A phenylalanine on a β-strand sits in the middle of this site on bacterial chloramphenicol acetyltransferase, surrounded by hydrophobic side chains and a few polar ones. Facing it is a 66-residue minibinder with two helices. All structures and outcomes here are computed, and none comes from an experiment.

Target: MEYKKFDINSWNRKEHFEHYRNLQCSFSLTSEIEITTFLQYLKENKYKFYSSIIYLISKLVNSTFEFRMSIKNNEIVTWDVLHPSYTIFHQKEETFSSIWSEYSDDKTIFFDEFEKDCTNYENNKSLFPKFNIPENHFNISCLPWIKYSGFNLNLPHLNDYFQPIITIGKYDKNENKIVLPVTIQIHHAVCDGFHVAKFINKLQEWCNEPEKYL

Starting binder: SDDLTEEEREEMMQFLMSMLFMLMIQYQILMSQAKDKGSPEYRREKRYLEREIREVQRQLREVAAQ

The binder's first helix lays M17, L20, F21 and M24 around that phenylalanine, target F96. Mutations always refer to the binder, and each variant is compared with the parent sequence, the best design up to that point.

What is the binding verdict on M24A/Q28N/Y42F?

Result: Indifferent, with no real change predicted, so the parent stays. A24 gives up target F96 and S98 but keeps F128 and gains L127. N28 preserves the glutamine's hydrogen bonds to target S85 and N139, and position 42 lies away from the interface.

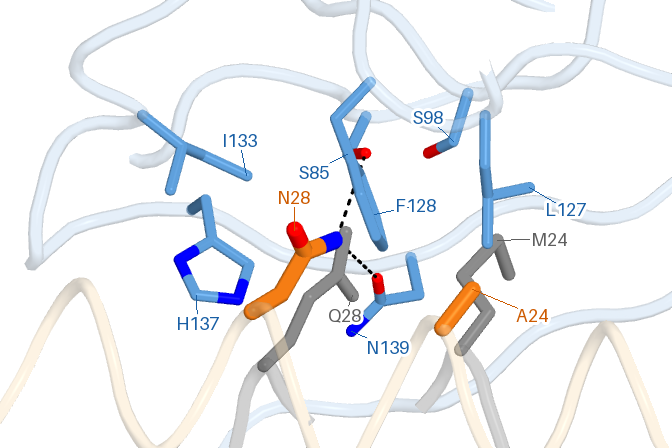
Q28N and M24A near target S85, F128 and N139, with old side chains gray, new ones orange and target residues blue. Throughout, dashed lines are the polar contacts of just the one model drawn; the text follows the consensus of the predictions, so the two can differ.

Is Q28K/S32R worse at binding than the parent sequence?

Result: No, they are predicted to be comparable, and the parent stays. K28 adds a hydrogen bond to target S98, while R32 reaches target S70 and the backbone of I71. Extra hydrogen bonds may only repay the cost of taking charged groups out of water.

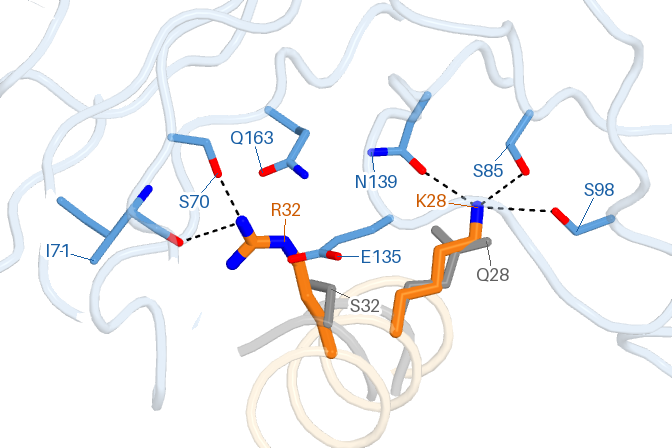
Q28K and S32R with target S70, I71, S85, S98 and N139.

Should Q26E/L60A be kept for affinity maturation?

Result: It is optional, since predicted binding seems unaffected, and it is not adopted. E26 loses the glutamine's packing against target P156 and its hydrogen bond to the H157 backbone. L60 only grazed the target to begin with. Neither side chain appears essential.

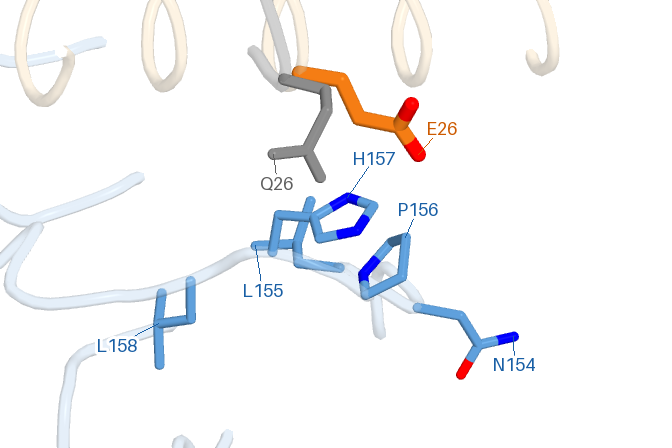
Q26E beside target P156 and H157.

Would you expect M22E/M24A/Q28N to help this binder engage the target?

Result: Yes, it is predicted to help, and it becomes the parent. M22 hardly reached the target, whereas E22 lies along target L153, N154 and L155 and hydrogen-bonds to the N154 backbone. A24 still touches target F128, and N28 bonds to S85 and N139. Those two mutations were neutral alongside Y42F, so E22 is the likeliest source of the gain.

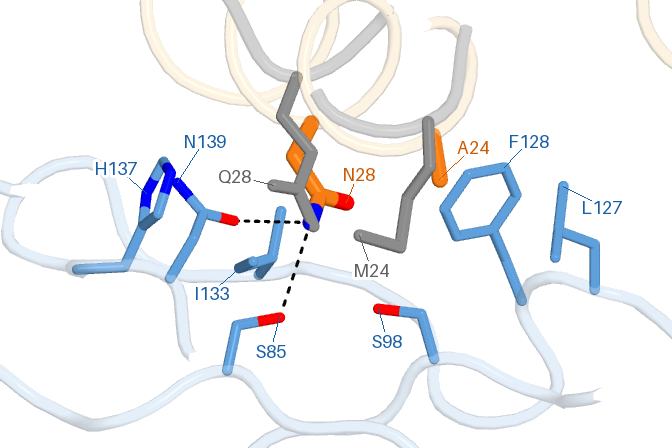
Q28N and M24A with target S85, F128, I133 and N139.

Does E22Q/L60F disrupt association with the target?

Result: Yes, severely in the prediction, so the parent stays. Q22 covers the same target loop but loses the bond to the N154 backbone, perhaps because an amide is a weaker acceptor than a carboxylate. Meanwhile, F60 presses against target E94 and binder M13 loses contact with it. Either mutation could be responsible.

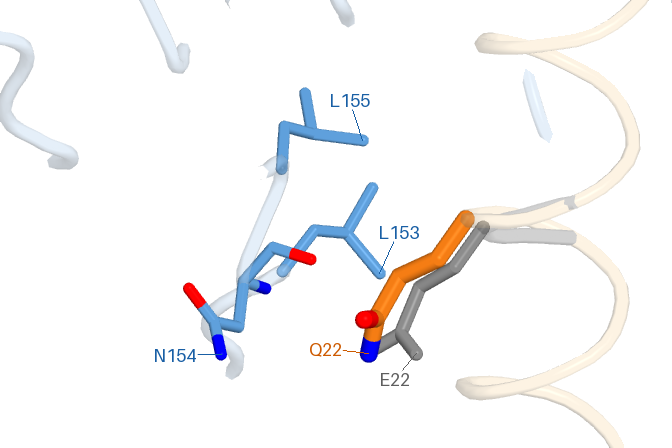
E22Q against target L153, N154 and L155.

What is the verdict on M17L/S18I?

Result: Favorable, with stronger predicted binding, and this is the new parent. L17 touches the same target residues as methionine: F89, T95, F96 and W145. I18 replaces a serine that made little contact and reaches target L143. Filling this hydrophobic patch plausibly helps, though the two mutations cannot be separated.

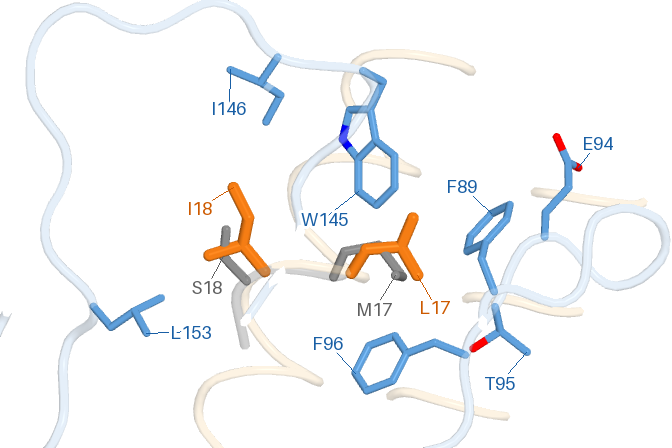
M17L and S18I near target F89, F96 and W145.

Does Q57E/L60I/A64R bind worse than the parent sequence?

Result: No, predicted binding is comparable, and the parent stays. E57 and I60 remain at the fringe. R64 forms a salt bridge with target E94 and hydrogen bonds to the K92 and E93 backbone, but such bonds at the rim probably compete with water.

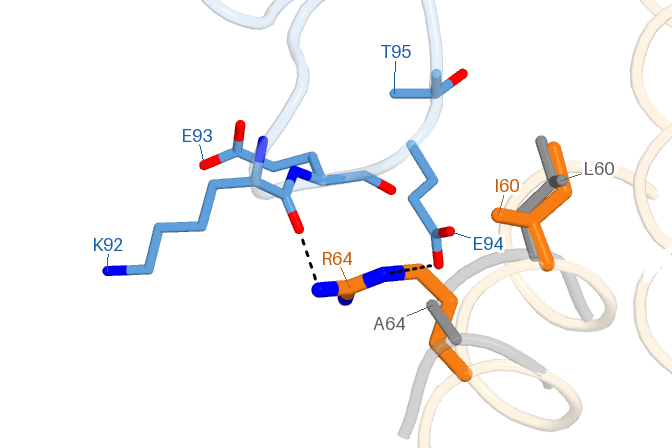
A64R and L60I beside target K92, E93, E94 and T95.

Should L17M/E22D be carried forward?

Result: No, it is predicted to undermine binding badly. M17 restores an earlier residue and keeps the leucine's contacts. D22 retains the charge but, one carbon shorter, loses the packing on target L153 and N154 along with the backbone bond. Lost reach is the likelier explanation, although the reversion may contribute.

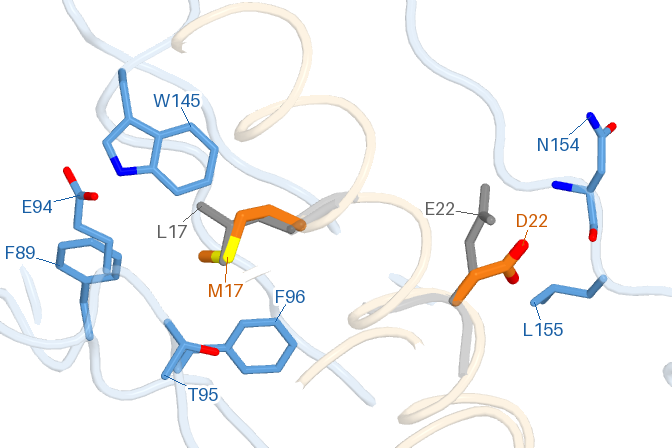
L17M and E22D with target F96, W145, N154 and L155.

Should we expect M19K/F21L to improve engagement?

Result: Yes, the prediction improves, and this variant becomes the parent. Position 19 has no lasting target contact before or after. L21 keeps target F96 and S141, drops T87, C142 and L143, and gains L153. The smaller side chain may seat the helix more comfortably, but the contacts alone do not explain the gain.

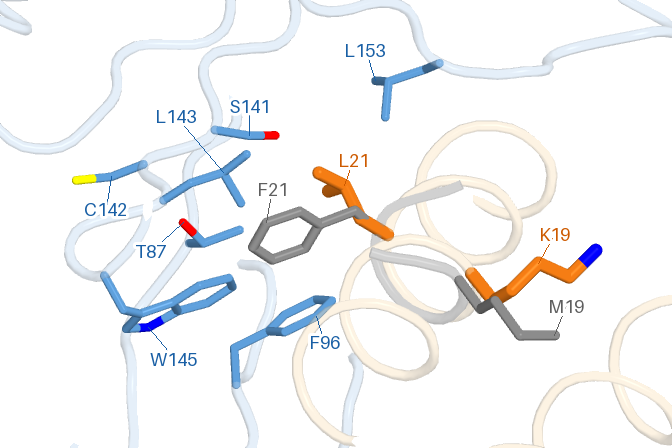
F21L and M19K, with target F96, S141, L143 and L153.

Does I25E/N28H disrupt association?

Result: Yes, predicted association weakens, and the parent stays. H28 trades the hydrogen bond that N28 now makes with target S98 for one with N139. E25 also bonds to N139, but it puts a charge against target L155 and I165, which probably costs more than the bond returns.

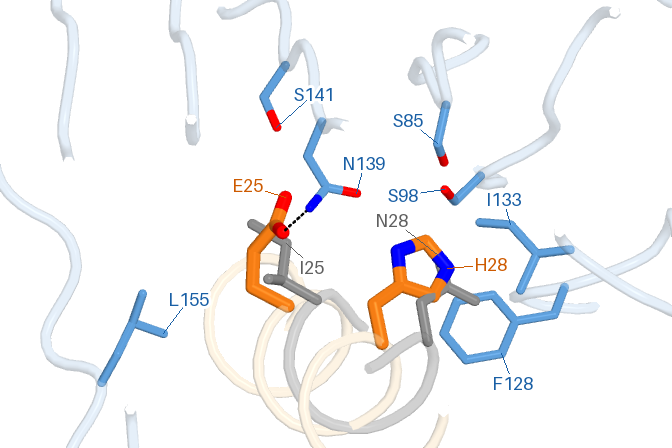
N28H and I25E among target S98, N139 and L155.

What is the verdict on E22W/S32L?

Result: Unfavorable, with weaker predicted binding, so the parent stays. W22 keeps the bond to the target N154 backbone but shifts its packing from N154 and L155 to P156. L32 adds contact with target E135 and H137, a polar setting for leucine. Binder L21, I25 and N28 each lose a contact, suggesting that the added bulk displaces the helix.

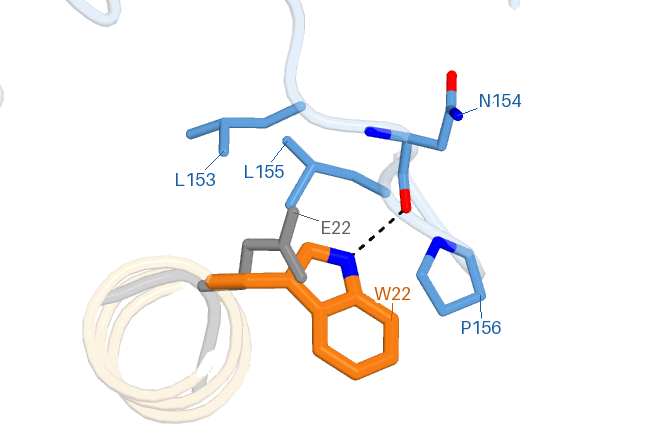
E22W against target L153, N154 and P156.

Is M13E/A24T a worse binder than the parent sequence?

Result: Yes, it is predicted to be worse and is set aside. M13 rested against target E94, where E13 now brings two negative charges together. T24 exchanges target L127 for F96 and places a hydroxyl between F96 and F128. Repulsion is a plausible cause, but the threonine may share the blame.

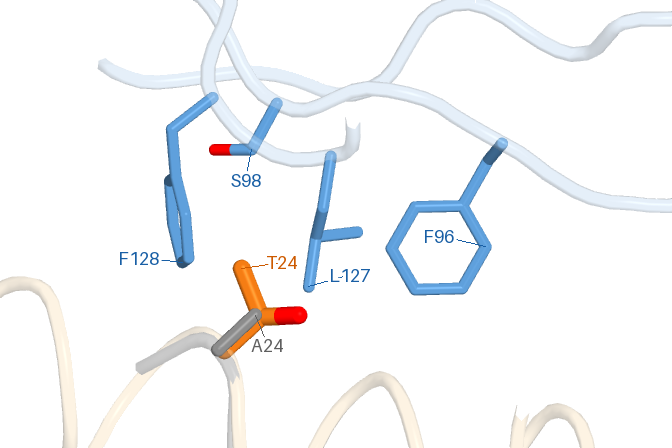
A24T near target F96, L127 and F128.

Is E45Q/Q57I worth keeping?

Result: It is optional, as predicted binding seems unaffected, and the parent stays. Position 45 is clear of the target in both forms, and I57 loses only a glancing contact with target L127.

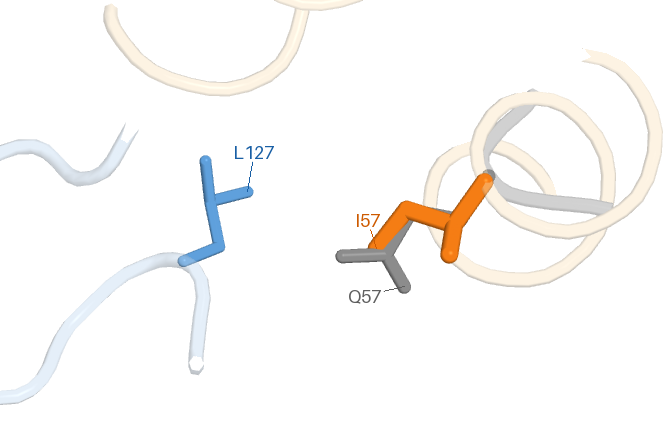
Q57I near target L127.

Would you expect I25Y/Q33H to help engagement?

Result: No, predicted engagement is about the same, and the parent stays. Y25 keeps the isoleucine's contacts with target N139, L155 and I165, adds L153 and hydrogen-bonds to S141. H33 preserves the bond to the target E135 backbone. Position 25 seems to have room for a ring that maintains the hydrophobic packing.

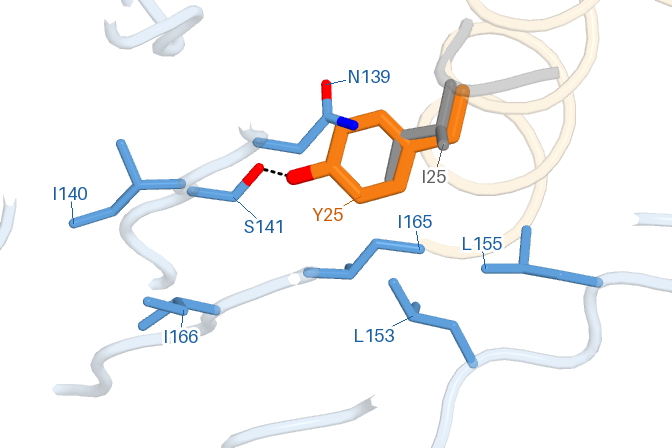
I25Y among target N139, S141, L155 and I165.

Does L20F/I25A/Y27M disrupt association?

Result: Yes, the predicted loss is large, and the parent stays. F20 still meets target F96 and L127, and M27 still meets F128. A25, however, scarcely reaches target L155 and I165, and the salt bridge from binder R9 to target E94 disappears. A cavity at position 25 is a reasonable inference, though no mutation is isolated.

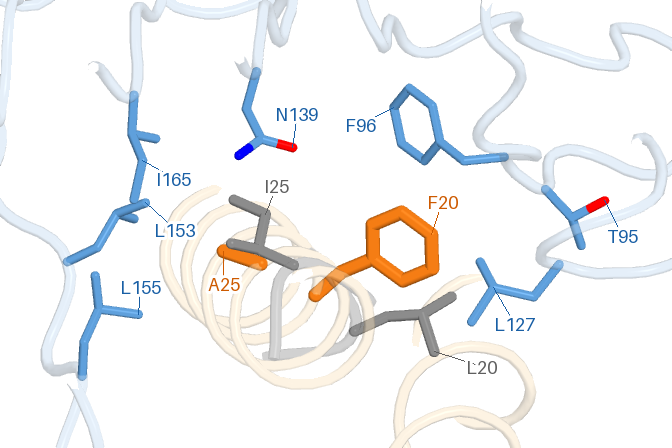
I25A and L20F with target F96, L127, L155 and I165.

What is the verdict on Q26E/E50D/L60I?

Result: Indifferent, with no real change predicted, so the parent stays. Positions 26 and 60 only skim the target before and after, and position 50 stays clear of it. Binder N28 gains hydrogen bonds to target S85 and N139 while losing F128, with no evident net effect.

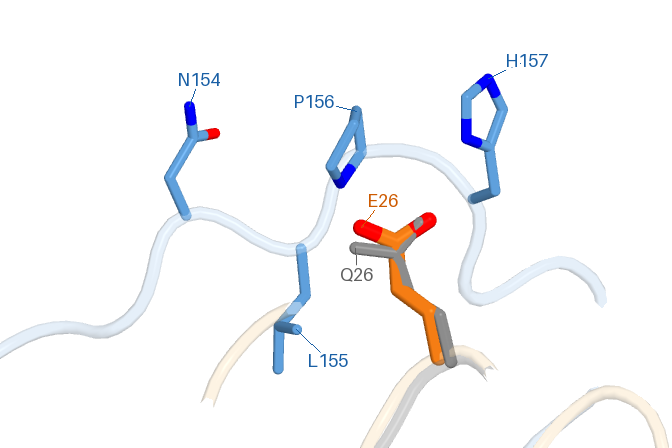
Q26E beside target L155, P156 and H157.

The best design overall is therefore the parent established by M19K/F21L. It carries M17L/S18I/M19K/F21L/M22E/M24A/Q28N and is predicted to bind far better than the start, with a confidently modelled interface.

Final binder: SDDLTEEEREEMMQFLLIKLLELAIQYNILMSQAKDKGSPEYRREKRYLEREIREVQRQLREVAAQ

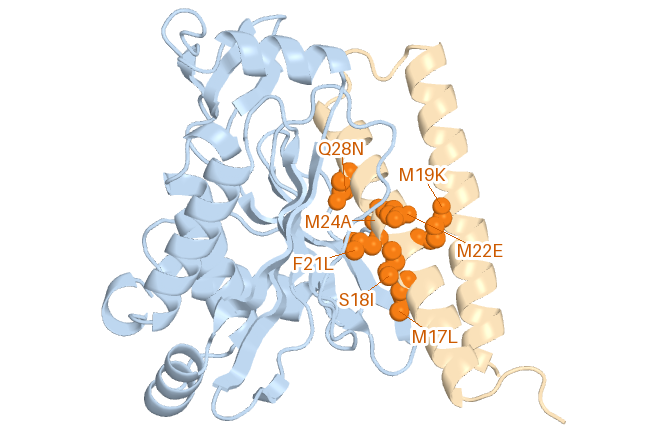
The final complex, with the target pale blue, the binder pale orange and side chains that differ from the start as orange spheres.

What does this target want from a binder? The predictions favor one helix with a hydrophobic face. L17, L20 and L21 surround target F96, I18 meets F151, and A24 and Y27 lie against F128. Position 25 needs enough hydrophobic bulk to reach target L155 and I165, which isoleucine or tyrosine supplies.

Among polar contacts, the predictions favor glutamate at 22, which both lies along the target loop and bonds to the N154 backbone. They also favor a hydrogen-bonding residue such as asparagine at 28, and the best design retains R9 and M13 against target E94. Extra polar bonds at the rim bring no clear predicted gain.

The changes to avoid, each seen only in combination with others, are glutamine, aspartate or tryptophan at 22, alanine or glutamate at 25, and a negative charge at 13 facing target E94.